# Designing a minibinder for an NlpC/P60 domain-containing protein

Target, an NlpC/P60 domain-containing protein: MWTDDWIGLPYAERGRGPEAFDCLGLWLALQQLRFGREIPDPDCTMQAALRQSVVDEFRPRFERVEIAEEGDALLFLSAGRPLHLGYALNNRDMLHIEAHSGSRVDCWRSMRWNGKLEGIYRVR

Starting binder: NVTDAEIDAMSEEELWQLVRRLAAEEPNPATDEQLREALYVRMEAAGESLADAMRAHIKDGLEWLRQ

All structures and binding outcomes here are computed predictions, not measurements.

## Candidate 1

Q: What is E26→G/Q34→W/V41→Y/H57→Y likely to do to binding?

A: Likely diminish it greatly. In the baseline (the best design so far), the binder's loop residue E26 and helix 4 residue H57 hydrogen-bond to the backbone of target M111. On helix 3, Q34 rests against target R112, and V41 against target L77, S78 and K116. The candidate has no reliable placement, and no single replacement can be blamed.

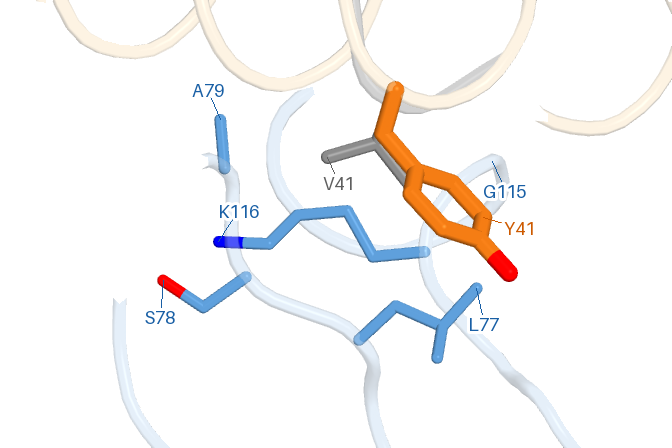
V41→Y on the baseline pose near target L77, S78 and K116, with the old side chain gray, the new orange and the target blue. Dashes in these pictures mark polar contacts in a single prediction; only those that persist from model to model count as bonds in the text.

## Candidate 2

Q: Does E26→H/Q34→W/E37→W/I58→Y confer improved recognition of the target?

A: No, predicted recognition worsens sharply. Binder E37, on helix 3, hydrogen-bonds to target S78 and forms a salt bridge with target K116. Tryptophan cannot supply that charge, which may be one reason the binder finds no dependable pose.

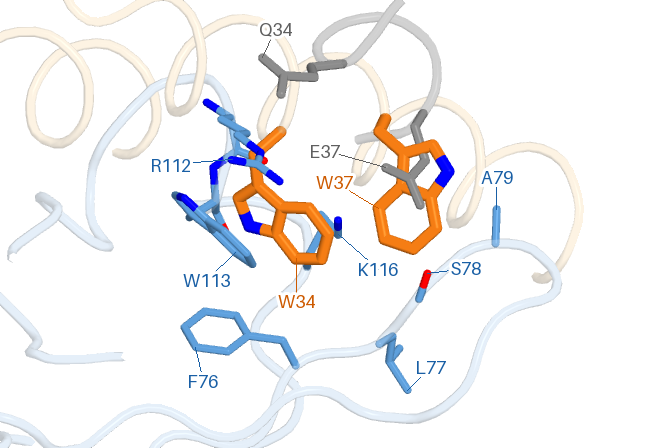
E37→W and Q34→W on the baseline pose near target S78, R112 and K116.

## Candidate 3

Q: Is E26→F/N28→H/Q34→D/D60→S predicted to gain or lose affinity relative to the baseline?

A: It loses much of its predicted affinity. The binder's loop normally hydrogen-bonds to target M111 through E26 and to target D106 through N28. Phenylalanine has no polar group to take over from E26, but with the pose uncertain, the cause stays open.

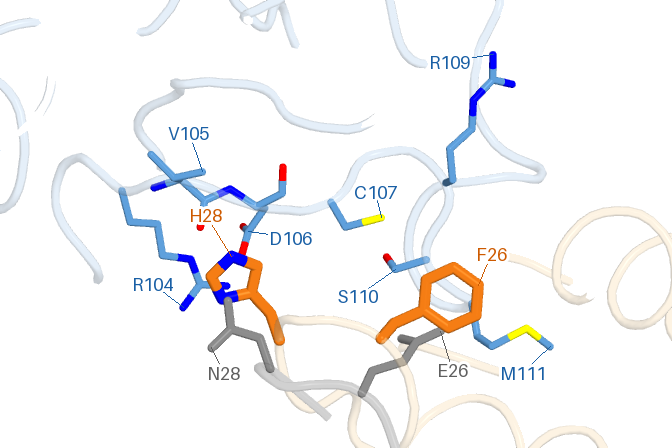
N28→H and E26→F on the baseline pose near target D106, S110 and M111.

## Candidate 4

Q: Is I58→A expected to bind less well than the baseline?

A: Yes, far less well. Binder I58, on helix 4, only grazes target M111. Alanine makes no lasting contact, and the binder sits differently. So small a contact hardly explains the loss; isoleucine may instead support the binder's own helical packing.

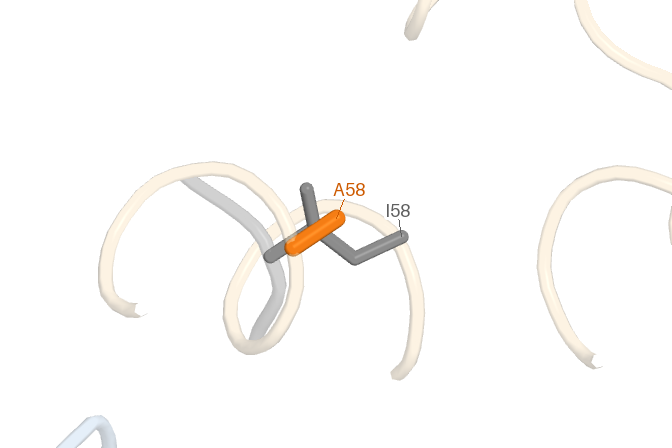
I58→A, with the old binder laid onto the new pose and no target residue close enough to draw.

## Candidate 5

Q: Up, down, or flat: predicted binding after L22→F/E26→N/L35→E/D60→K?

A: Far down. Binder L22 on helix 2 and L35 on helix 3 both press against target M111, and the candidate has no trustworthy pose. Adding bulk and charge around a nonpolar methionine plausibly contributes, though the replacements are not separated.

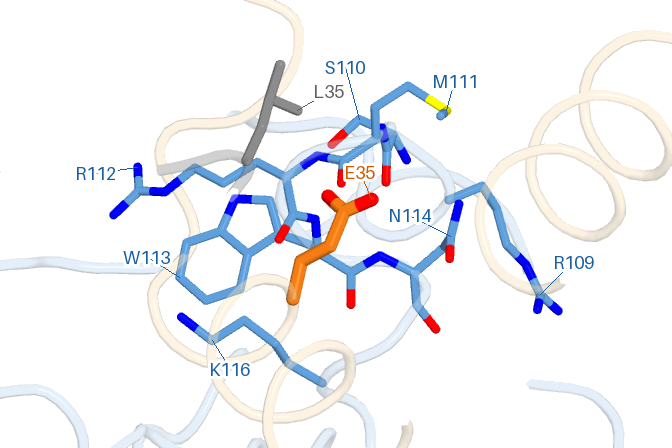
L35→E on the baseline pose near target M111 and R112.

## Candidate 6

Q: Is L35→W likely to gain or lose affinity?

A: Likely to lose a great deal. Exchanging this one binder leucine against target M111 leaves no convincing complex. Tryptophan is also hydrophobic, so its size or shape is the probable obstacle.

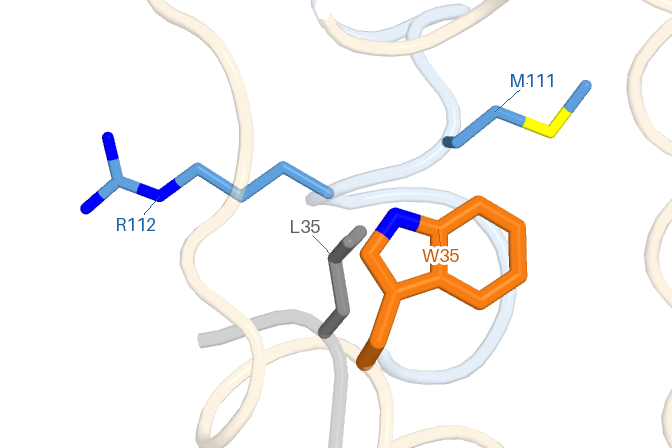
L35→W beside target M111 and R112.

## Candidate 7

Q: What is V19→L likely to do to binding?

A: Likely diminish it severely. Binder V19, on helix 2, also lies against target M111, and with leucine the placement becomes unreliable. Leucine branches farther from the backbone than valine, a shape that may fit poorly here.

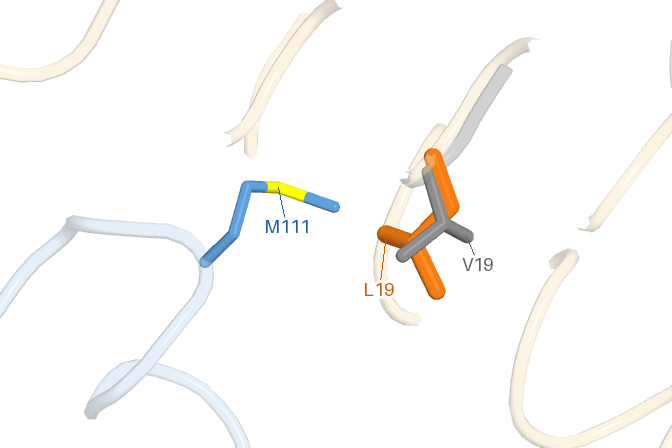
V19→L on the baseline pose near target M111.

## Candidate 8

Q: Does E26→Q/Q34→L/E37→Y/D60→E confer improved recognition?

A: No, modelled recognition is much worse. No dependable pose emerges. The binder gives up two negative charges at the interface, including E37's, which pairs with target K116, but their share of the loss is unknown.

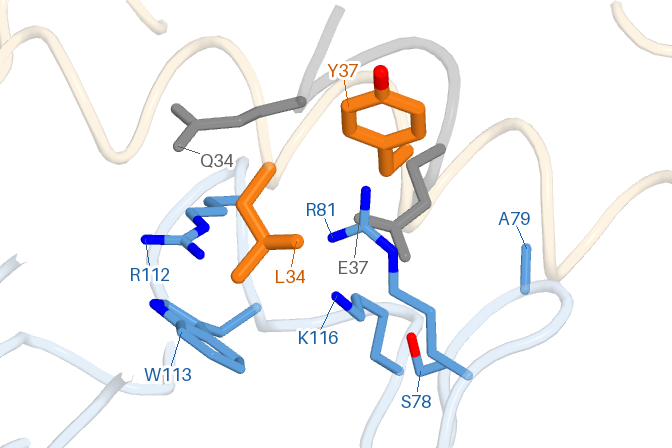
E37→Y and Q34→L on the baseline pose near target S78, R112 and K116.

## Candidate 9

Q: Does Q34→E gain or lose affinity in the prediction?

A: It gains predicted affinity. Glutamate is nearly the same size as glutamine, so this binder position keeps its contact with target R112 and adds a salt bridge to it. That charge pairing probably explains the gain. The candidate becomes the baseline.

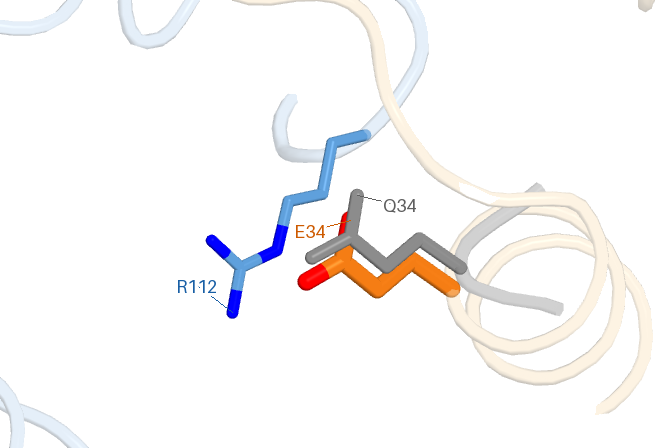
Q34→E beside target R112.

## Candidate 10

Q: Is V19→I/E33→A/A45→K/E63→R expected to bind less well than the baseline?

A: No, it is expected to bind better. Binder A45, on helix 3, has no stable target contact, whereas lysine reaches target L77 and hydrogen-bonds to the backbone of target G115 and L117. Binder I19, branched near the backbone like valine, stays against target M111. Positions 33 and 63 make no lasting contact before or after.

Lysine is a plausible contributor, but its effect is not isolated. All four replacements join the baseline.

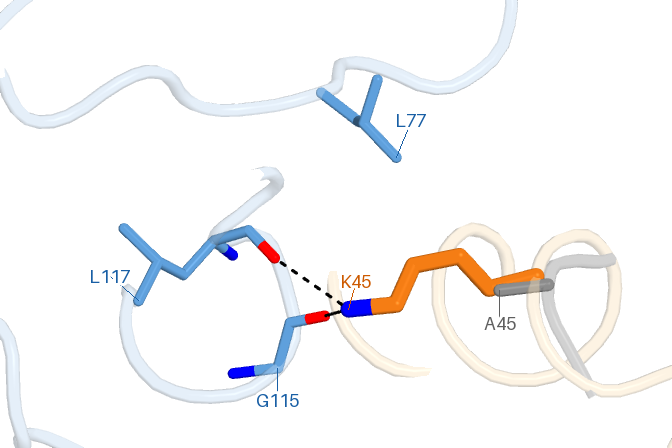
A45→K beside target L77, G115 and L117.

## Candidate 11

Q: Up, down, or flat: predicted binding after A23→Y/N28→K/A30→W/W64→L?

A: Steeply down. Binder A23 and A30 nestle against target M111 and R112, respectively, while W64 on helix 4 rests on target R109. The candidate cannot be placed reliably. Crowding at the alanine sites and a smaller surface at 64 could each contribute.

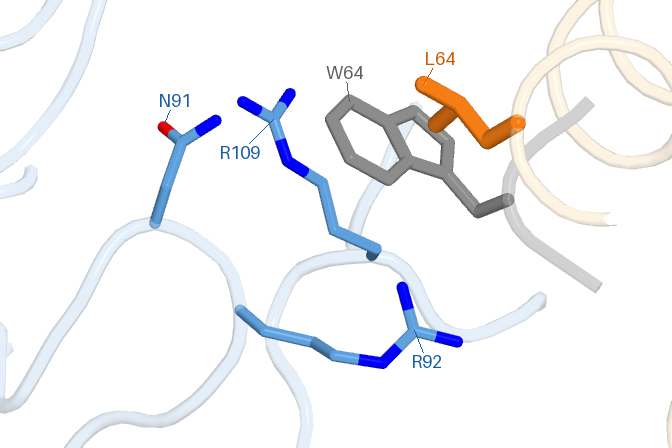
W64→L on the baseline pose near target N91, R92 and R109.

## Candidate 12

Q: Is L35→Y likely to gain or lose affinity?

A: Likely to lose heavily. Tyrosine still meets target M111 and also reaches R112. However, binder V41 loses target S78, and binder R42 and K45 lose hydrogen bonds to target N114 and G115, respectively. The larger ring probably nudges helix 3 out of position.

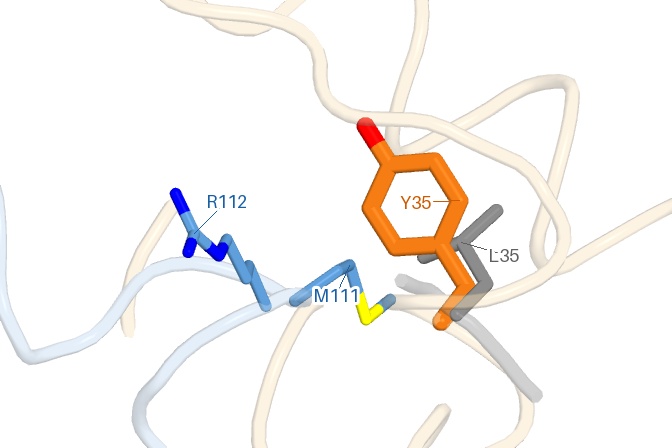
L35→Y beside target M111 and R112.

## Candidate 13

Q: What is N28→H likely to do to binding?

A: Likely little or nothing. Histidine preserves the binder loop's hydrogen bond to target D106 and adds contact with target R104, while binder V41 loses target S78. Either polar side chain seems adequate, and the baseline keeps N28.

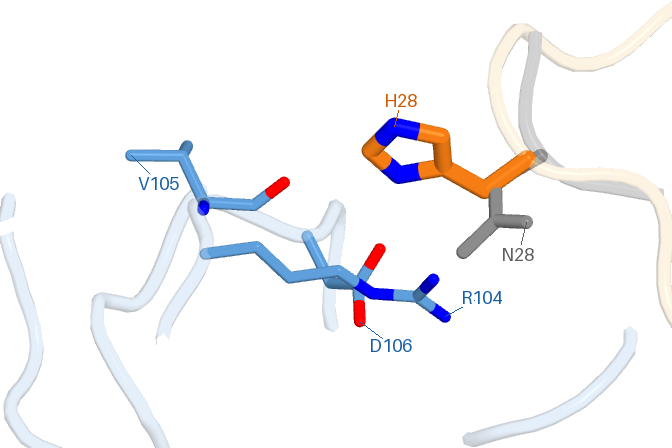
N28→H beside target R104, V105 and D106.

## Candidate 14

Q: Does I19→D/N28→W/K45→M/D60→N confer improved recognition?

A: No, predicted recognition falls sharply. The pose becomes uncertain. Aspartate brings charge to the site facing target M111, and methionine lacks the amino group that lets binder K45 bond to the target backbone. Either could matter.

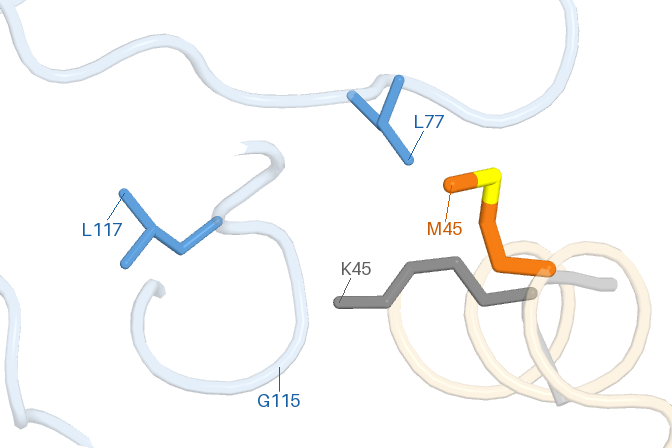
K45→M on the baseline pose near target L77, G115 and L117.

## Candidate 15

Q: Is L35→E/E44→M/G61→A/Q67→E predicted to gain or lose affinity?

A: It suffers a large predicted loss. Binder E35 only brushes target M111, and A23 loses that contact, although A61 now packs there. Binder R42 also loses its hydrogen bond to target N114. Poorer nonpolar cover for M111 is a reasonable suspect among several changes.

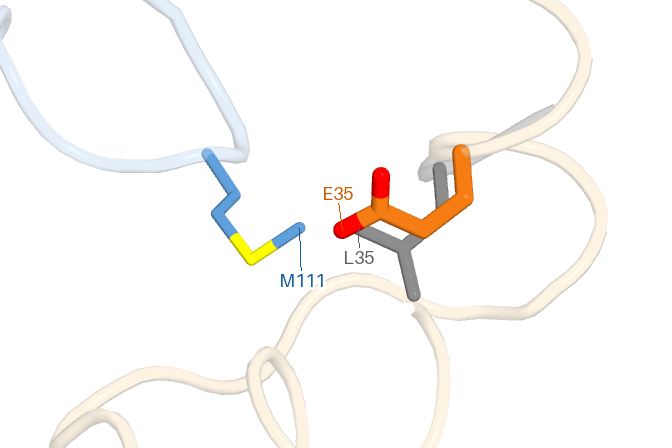
L35→E beside target M111.

## Candidate 16

Q: Is E34→Q expected to bind less well than the baseline?

A: No, about as well. Glutamine still lies against target R112, though the salt bridge goes, as do binder V41's contact with target S78 and R42's bond to target N114. The contacts do not explain the tie, but the charge appears dispensable in this baseline. E34 stays.

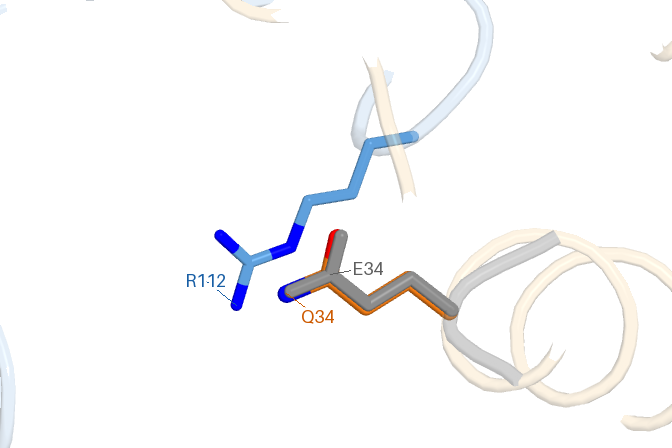
E34→Q beside target R112.

## Candidate 17

Q: Up, down, or flat: predicted binding after E37→M/E44→F/W64→Y/L65→T?

A: Well down. Binder E37 now bridges both R81 and K116 of the target, which neutral methionine cannot do. Tyrosine also offers target R109 a smaller ring than W64 does. No credible pose remains to distinguish these possibilities.

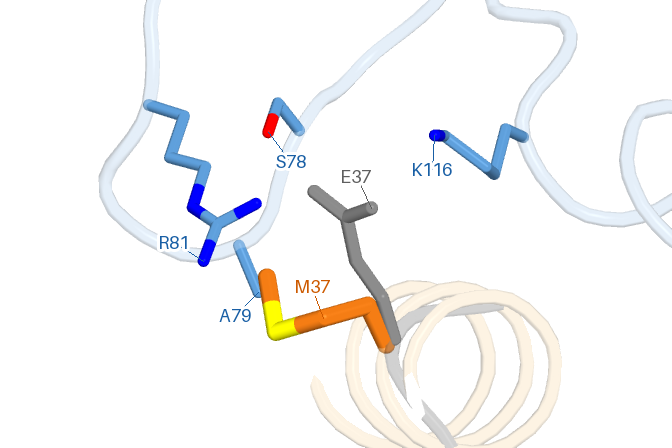
E37→M on the baseline pose near target S78, R81 and K116.

## Candidate 18

Q: Is N28→F/E34→D/E37→L/Q67→V likely to gain or lose affinity?

A: Likely to lose substantially. The binder has no reliable placement. Phenylalanine cannot hydrogen-bond to target D106, aspartate has less reach toward target R112, and leucine cannot pair with target R81 or K116. Any of these may contribute.

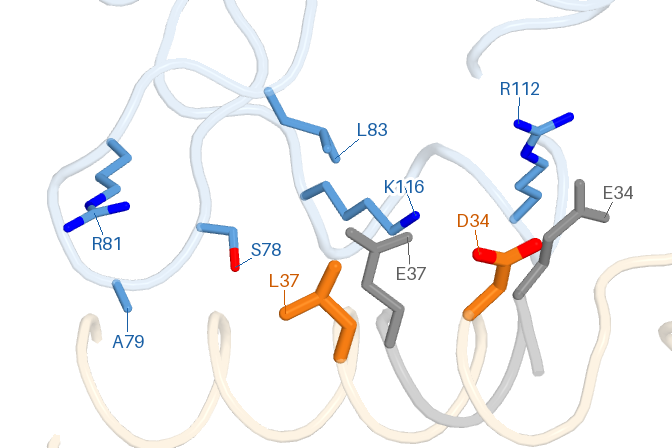
E37→L and E34→D on the baseline pose near target R81, R112 and K116.

## The final design

Candidate 10 is the best overall, carrying V19→I/E33→A/Q34→E/A45→K/E63→R. It has a confidently modelled interface and is predicted to bind far better than the starting binder.

Final sequence: NVTDAEIDAMSEEELWQLIRRLAAEEPNPATDAELREALYVRMEKAGESLADAMRAHIKDGLRWLRQ

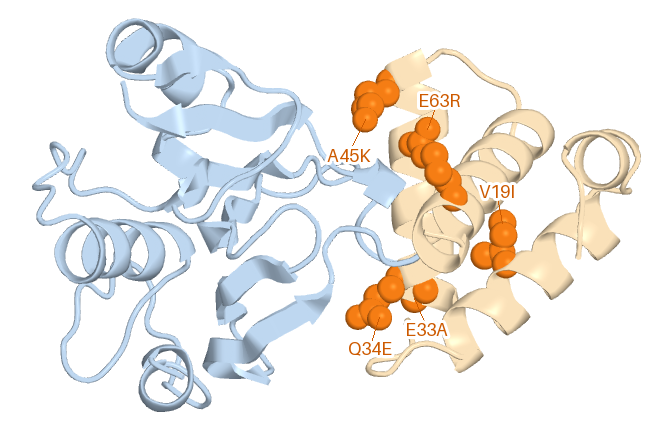
The final complex, with the target pale blue, the binder pale orange and side chains that differ from the start as orange spheres.

## What this target wants

The predictions favor a snug nonpolar surround for target M111, built from binder I19, L22, A23 and L35, with E26 and H57 bonding to its backbone. They favor valine or isoleucine over leucine at 19, no bulky rings at 35, and keeping I58 despite its slight contact.

Along helix 3, the favored design offers E37 to target R81 and K116, V41 to target L77 through A79, R42 to target N114, and K45 to the backbone of target G115 and L117. Position 34 accepts glutamate or glutamine against target R112. Position 28 accepts asparagine or histidine for target D106, and W64 covers target R109.

Every candidate that replaces E26, E37 or W64, or puts a charge at 19 or 35, is predicted to bind far worse. Those replacements always come with others, so avoiding them is a precaution, and their individual costs remain unknown.